# Editing a minibinder against a methylated-DNA methyltransferase

The target was methylated-DNA--[protein]-cysteine S-methyltransferase from a Planctomycetota bacterium.

Target sequence: MSLNGLFRIDKSLAETSSISRHTVPQIKICRNDSILKYEINILKRYFKGEYVNFDFPIDISNGTQFQIMVWKKLMEIPYGECRSYKWVAEQIGNPNASRAVGMANNKNPLPPVVPCHRVVGTNGELVGYASGLHMKEKLLQMEYNTVKRRI

Starting binder: MSALSAKSGNFRYYFALFEELIEEAKRNGETEELDILKAVKGVILDVIEEKIEEMTPEEREIFLEAKRRFESS

Predicted starting complex, target first:
């Protein structure tokens, strides 16, 4: 099984496709894939306010080339730290692309593993649509509390 | 490819992880954790919904059911 298979529902769900009169099939994470235990455990620790590194492979190949460049750069931002949209644009070789970085940041399909919440305005302001702002605030506060507790 | 295609494969897989995390937080009475998890899940739904025109009919049915369950929880 390739590393890309870690983020796919295995073949058992495909056999219960939407052709059936049943409702949408439930995803059976634990039944066919013990590898999911690792990802779930790290996510559990993160949401309990523990310092973690999401060191498992992810599949972001559905993004545009620009989106993928942005999302990969986001994953370099350490837990409890923030960077500006301008910094990200500079790091990907497009220093005038801060607005496009913000658009790519808002289309992130894998928060918080791809840490879009760690990108803020140059004055530290939170930018984005309403539900995204709520998420950013909650995740940043959690990470800040964890880091502060360790000092 | 398994039950999720590579083009849309992350939403079913990743979304189900959050459904499990949410159910566990509910069982443990972890109200702050639950609030954060729901905030993240809501963003995932919003991002995936922007791609609804690109979904297969099967993927769209799965997404709409997941959205309906989220809105009713």
């Amino acid at each position: 099984m390739s590393l890309n298979g870690l983020f796919r529902i295995d073949k058992s769900l495909a056999e219960t496709s939407s052709i059936s009169r049943h409702t949408v099939p439930q995803i059976k994470i634990c039944r066919n894939d013990s590898i999911l235990k690792y990802e779930i455990n790290i996510l559990k620790r993160y949401f309990k306010g523990e310092y973690v590194n999401f060191d498992f492979p992810i599949d972001i190949s559905n993004g545009t080339q620009f989106q993928i460049m942005v999302w990969k750069k986001l994953m370099e931002i350490p837990y409890g730290e923030c960077r500006s949209y301008k910094w990200v644009a500079e790091q990907i070789g497009n220093p005038n692309a801060s607005r496009a970085v913000g658009m790519a940041n808002n289309k992130n399909p894998l928060p918080p593993v791809v840490p879009c919440h760690r990108v803020v305005g140059t004055n530290g302001e939170l930018v984005g649509y309403a539900s995204g702002l709520h998420m950013k605030e909650k995740l940043l506060q959690m990470e800040y509390n964890t880091v502060k507790r360790r000092i | 490819m398994s039950a999720l295609s590579a083009k849309s494969g992350n939403f079913r897989y990743y979304f189900a992880l959050f459904e499990e995390l949410i159910e566990e937080a509910k069982r443990n009475g972890e109200t702050e954790e639950l609030d954060i998890l729901k905030a993240v899940k809501g963003v995932i739904l919003d991002v995936i919904e922007e791609k609804i025109e690109e979904m297969t009919p099967e993927e769209r049915e799965i997404f709409l059911e997941a959205k309906r369950r989220f809105e009713s929880s």

All structures and binding effects here came from computational prediction and are presumably reasonable estimates, but none was measured.

## Helix faces near target M135 and F47

Round 1 applied V43A, E61F and E65F to the starting design, the first baseline, and the predicted effect was negative. On binder helix 2, A43 still met target M135, though with less nonpolar surface than valine offered. On helix 3, F65 reached target I27 while F61 found no partner. The binder also moved, and the contacts did not single out a cause.

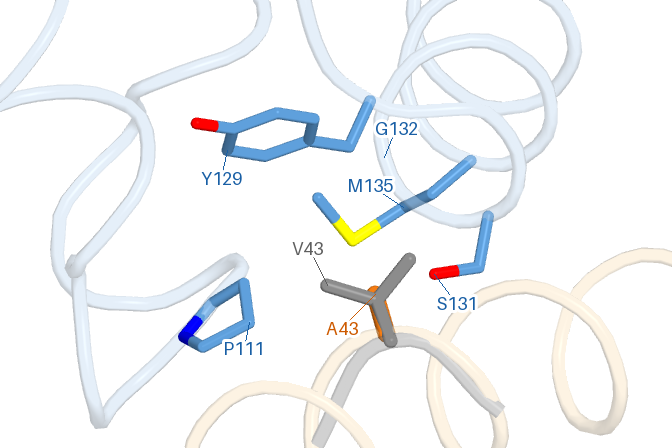
V43A near target S131 and M135, with the old side chain gray, the new one orange and target residues blue. These views use one predicted model apiece and draw its polar contacts as dashes; the description keeps to bonds found in a majority of the models.

In round 2, L17M and L37I were predicted to improve binding, and both entered the baseline. On helix 1, L17 had rested against target I40 and L43; the longer, flexible methionine also reached target L36 and E39, perhaps filling that surface better. On helix 2, I37 kept leucine's contact with target F47. As the binder resettled, its E30 replaced its E33 in a salt bridge with target K48.

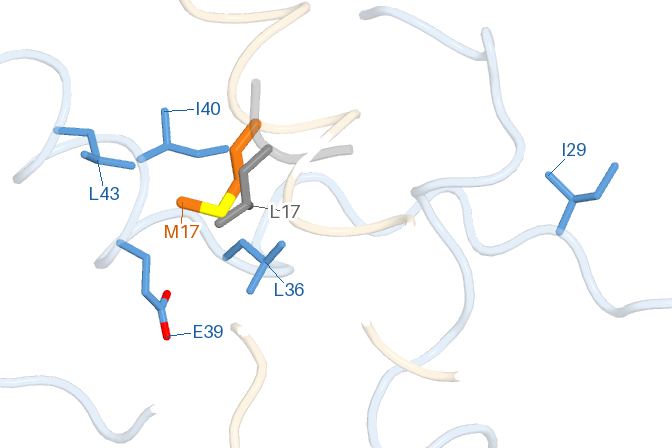
L17M with target L36, E39, I40 and L43.

Round 3 combined M1L, F18Y and L21R, with a strongly negative predicted effect. Binder L21 had lain against target L43, K44 and F47. Arginine gave up those contacts and brought a positive charge near target K48, a plausible source of repulsion. Binder Y18 stayed on target F47, while L1 lost a faint contact with target K11.

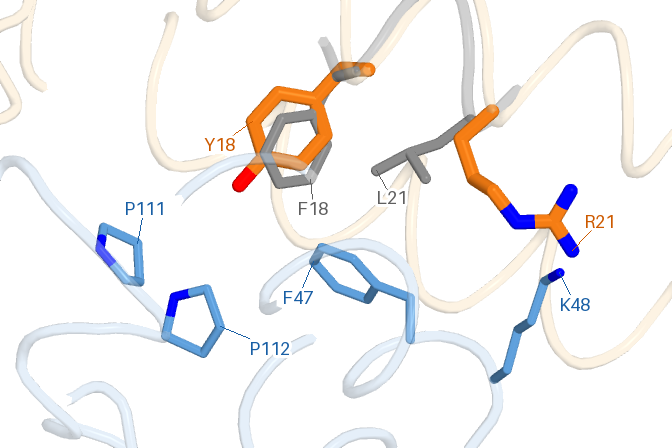
L21R and F18Y near target F47 and K48, with the old binder laid onto the new pose.

## Around the target's proline-rich loop

I44R and E50K, in round 4, were predicted to impair binding severely. Binder I44 had covered target P111, whereas arginine lay against target P109 and hydrogen-bonded to its backbone. That bond may have been poor compensation for a nonpolar fit against the proline ring. The charge reversal at binder position 50 also removed a salt bridge with target K107.

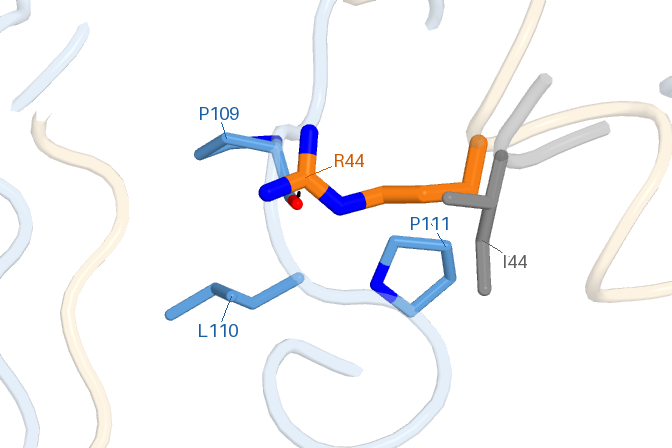
I44R beside target P109, L110 and P111.

For round 5, Y14M and M17S had a negative predicted effect. Binder Y14 had touched target L110 and hydrogen-bonded to the backbone of L110 and P111; methionine only grazed target L36. Binder S17 retained just target I40 from its former patch. Helix 1 probably lost too much contact surface, though the two edits could not be separated.

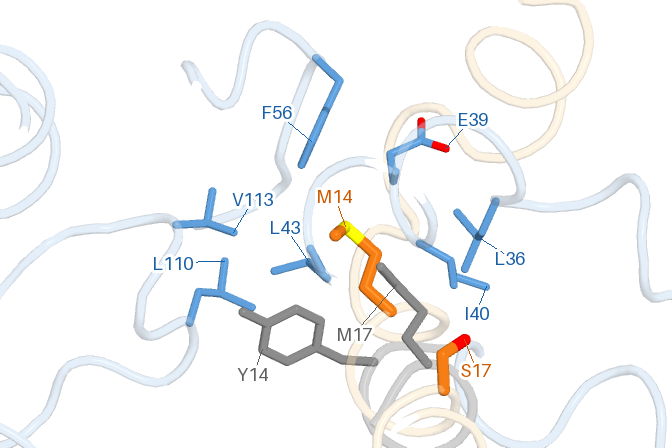
Y14M and M17S with target L36, I40, L43 and L110.

Round 6 introduced A3S, E20A and V47E, which were predicted to impair binding. Binder V47 had sat against target K107, N108 and P109, but glutamate touched only K107, without forming a salt bridge. A charge may have suited this spot poorly. Binder S3 also let go of target L36, and A20 only brushed target I40.

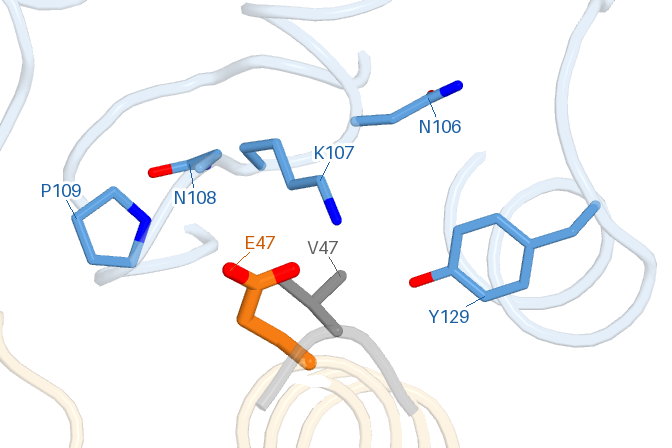
V47E near target K107, N108 and P109.

The predicted effect of M17Q, V40F and D46S in round 7 was strongly negative. No reliable binding arrangement emerged, so the new contacts were unknown. Binder V40 had nestled among target F47, P111, M135 and L139, where phenylalanine may have been too bulky. The other edits made position 17 more polar and replaced the aspartate that had hydrogen-bonded to target S131.

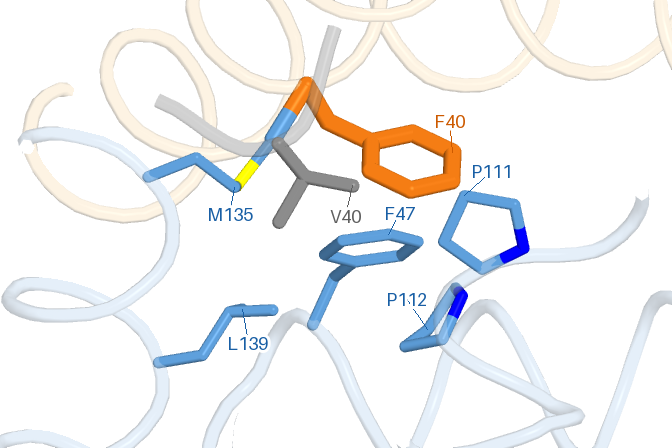
V40F with target F47, P111, M135 and L139.

Round 8 brought S5I, N10M and V40H, and was predicted to impair binding greatly. Binder H40 kept valine's partners and added target P112, but put a larger, polar ring into a nonpolar pocket, which was probably costly. In the binder's N-terminal loop, I5 lost serine's hydrogen bond to target D59, while M10 gained target I58 and L110.

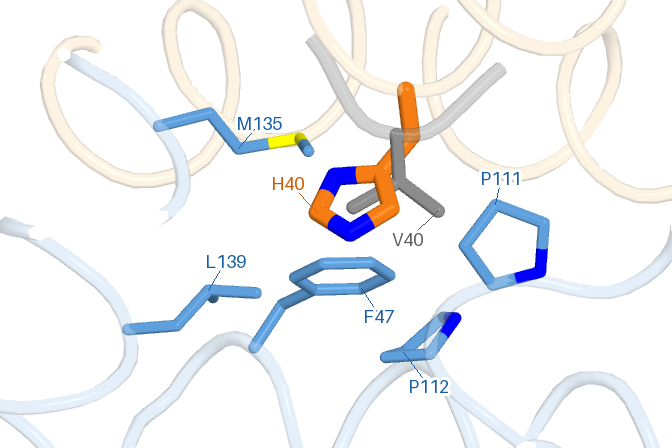
V40H among target F47, P111, P112, M135 and L139.

## Target F47 and its neighbors

In round 9, E24G, I37Q and E58K had a large negative predicted effect. The complex could not be modelled with confidence. Glycine removed the carboxylate that had paired with target K44 and may have loosened helix 1, while glutamine put a polar group where binder I37 had met target F47. Binder E58 had had no lasting partner.

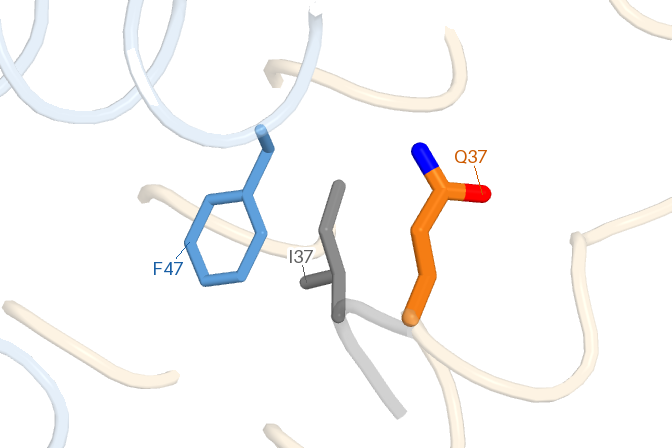
I37Q near target F47, with the variant laid onto the earlier design's pose.

Round 10 tested S5Q, L21K and I37G, and predicted binding was badly impaired. Again no dependable placement was found. Binder positions 21 and 37 had both supplied nonpolar contact to target F47; now one was charged and the other had no side chain, which plausibly undid that patch. The serine that had bonded to target D59 was also gone.

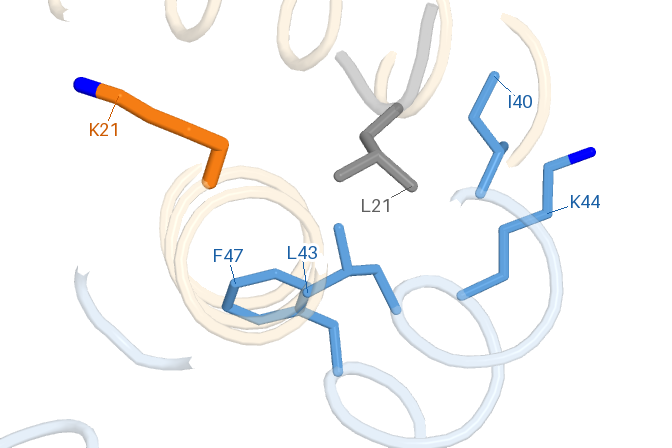
L21K near target L43, K44 and F47, with the variant laid onto the earlier design's pose.

M1Y and V40I followed in round 11, with a negative predicted effect. Binder I40 kept valine's contacts and added target P112, and Y1 reached target L13, so lost contacts did not explain the result. Together with the phenylalanine and histidine variants, it suggested a pocket with little spare room, although position 40 was never edited alone.

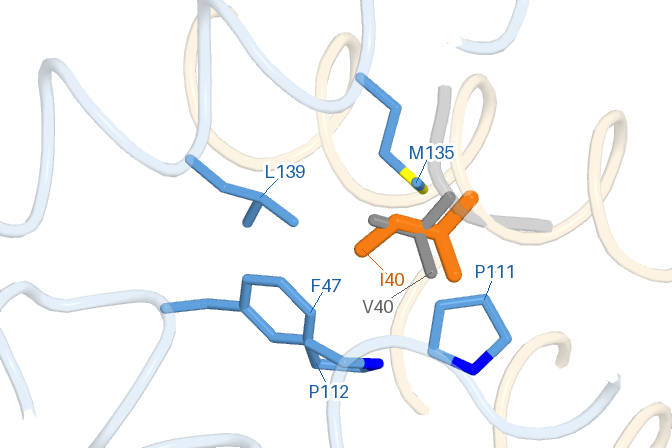
V40I among target F47, P111, P112, M135 and L139.

## Helix 1 and the interface rim

Round 12 combined A3V, E20Y and K41Y; the predicted effect was positive, and all three were carried forward. Binder E20 had touched only target I40, while tyrosine's broad ring also reached target I29 and R31. Helix 1 settled against target I27, although binder M17 lost target L43. The wider coverage may have helped, since binder V3 made only faint contacts and Y41 had no stable partner.

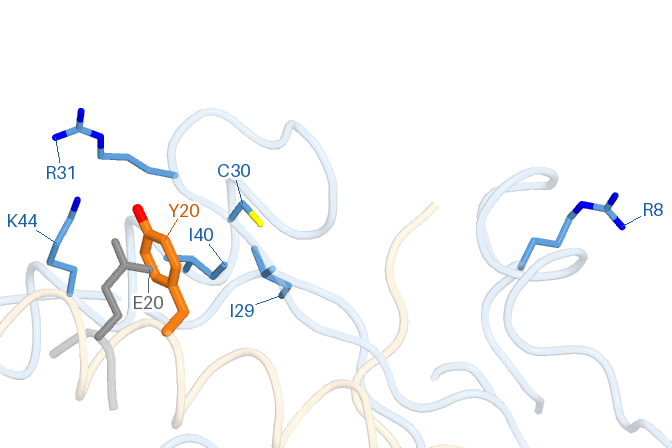
E20Y with target I29, R31 and I40.

F11V and Y14L, in round 13, left predicted binding essentially unchanged and were not kept. Binder L14 lost tyrosine's hydrogen bonds to the target backbone, but stayed on target L110 and added L6. Unlike the earlier methionine, it held that nonpolar contact, which perhaps mattered more than the bonds. Binder position 11 engaged the target in neither form.

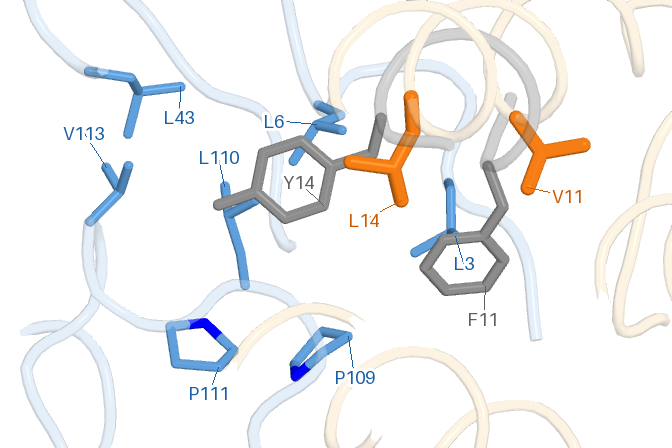
Y14L and F11V, with target L6, L110 and P111.

Round 14 made F11Y, E30Q and V47T, with a neutral predicted effect, so the baseline stood. Binder T47, uncharged and shaped like valine, kept target K107 but lost P109. In the binder's connecting loop, Q30 gave up the salt bridge with target K48, while binder K7 gained one with target D59. Y11 remained unengaged.

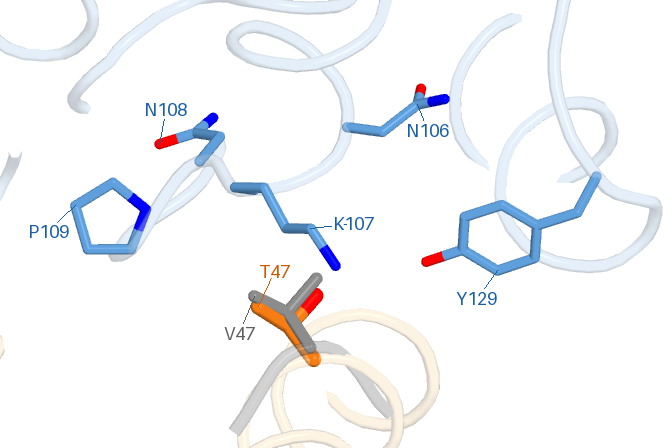
V47T beside target K107, N108 and P109.

In round 15, F18L and E58L made no appreciable predicted difference and were dropped. Leucine at binder position 18 still touched target F47, suggesting that an aromatic ring was not essential there. On helix 3, position 58 simply exchanged target V24 for P25.

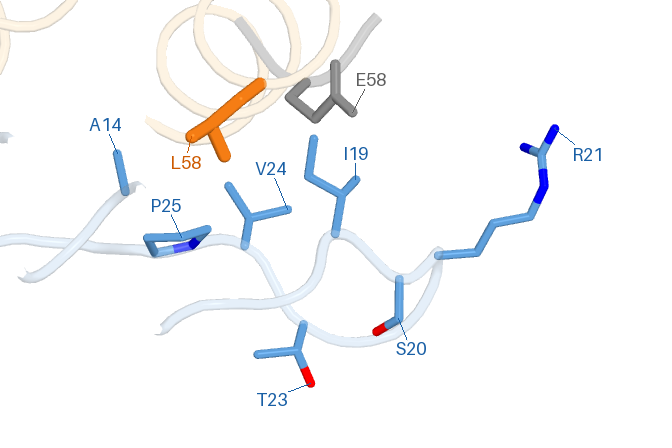
E58L near target V24 and P25.

## Helix 2 and the flanking loops

Round 16 brought together Y13P, F18W and I36R, which were predicted to improve binding and became part of the baseline. Binder W18 spanned target F47 and P112, where phenylalanine had met only F47. Binder I36 had touched target F47 and K138; arginine lay along F47 and M142 and hydrogen-bonded to the F47 backbone, using both its nonpolar stem and its polar tip.

Binder P13 only grazed target I35 and L36, and helix 1 left target I27, while binder V3 settled onto target P57, I58 and D59. Any of these changes could have contributed.

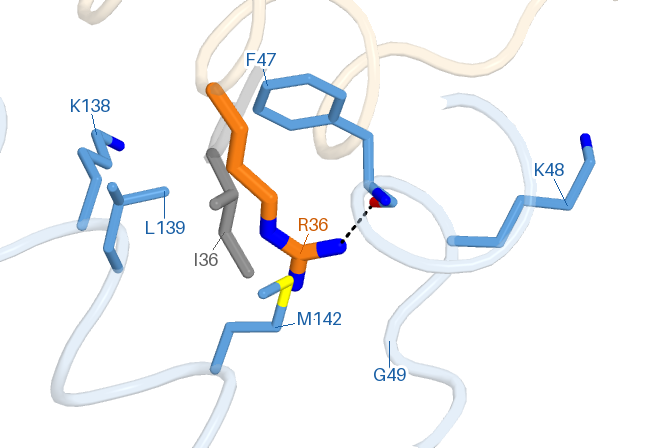
I36R with target F47, K138 and M142.

The predicted effect of K7L, E65Q and K67I in round 17 was negative. Binder K7 had formed a salt bridge with target D59 and a hydrogen bond with S61. Leucine lost both, instead touching target N62 and P109, with a hydrogen bond from its backbone to N62. The helix 3 edits lay off the interface, so losing lysine's polar contacts was the likeliest explanation.

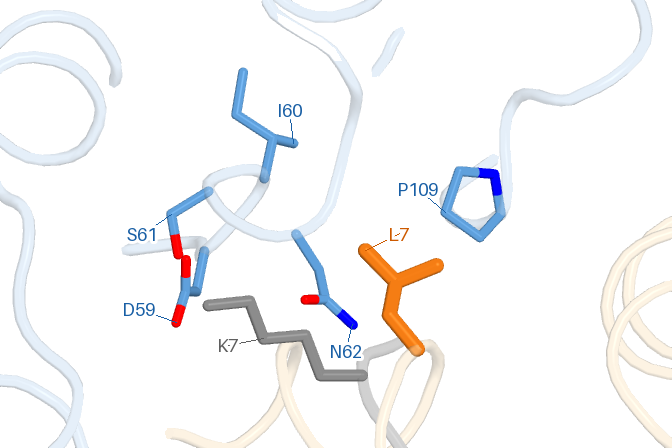
K7L near target D59, S61, N62 and P109.

Round 18 paired A16T with E50A, and predicted binding stayed about level, so neither was kept. Binder T16 brushed target D33, where alanine had had no partner. A50 lost the salt bridge to target K107, suggesting that this pair was dispensable and that its loss alone did not explain round 4.

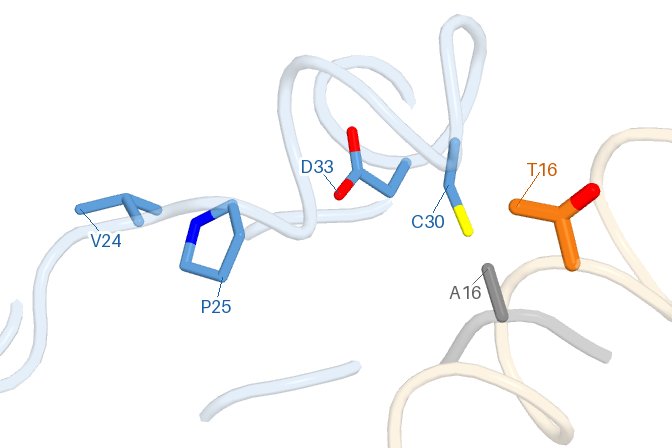
A16T near target C30 and D33.

## What this target wants

The best design was the round 16 baseline, carrying A3V, Y13P, L17M, F18W, E20Y, I36R, L37I and K41Y. Its modelled interface was confident, and it was predicted to bind far better than the start.

Final binder: MSVLSAKSGNFRPYFAMWEYLIEEAKRNGETEELDRIKAVYGVILDVIEEKIEEMTPEEREIFLEAKRRFESS

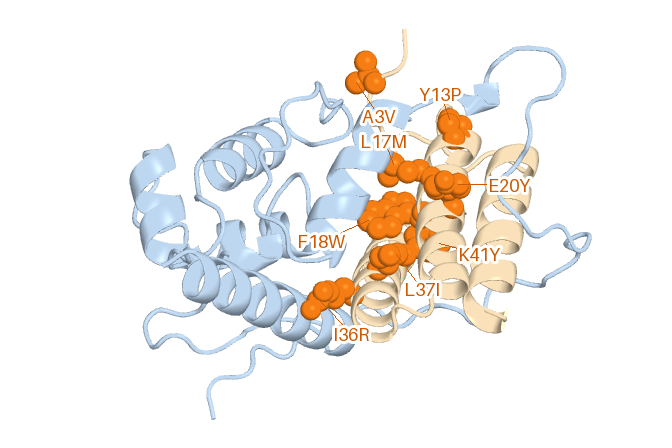
The final complex, with the target pale blue, the binder pale orange and side chains that differ from the start as orange spheres.

Edits always came in groups, so preferences at single positions remained inferences. The predictions favored a nonpolar core around target F47: valine at binder position 40, isoleucine at 44 against target P111, aliphatic residues at 21 and 37, and methionine at 17 across target L36, I40 and L43. Binder position 14 accepted tyrosine or leucine against target L110, and 47 accepted valine or threonine.

Around that core, the predictions favored long or broad side chains, namely binder W18, Y20 and R36. They also favored keeping the binder's N-terminal loop along target D59, with S5 and K7 supplying polar contacts. The salt bridges from binder E30 and E50 appeared optional.

The changes to avoid, by these predictions, were anything larger than valine at binder position 40, positive charge at 21 or 44, glutamate at 47, and polar or very small residues at 17 and 37.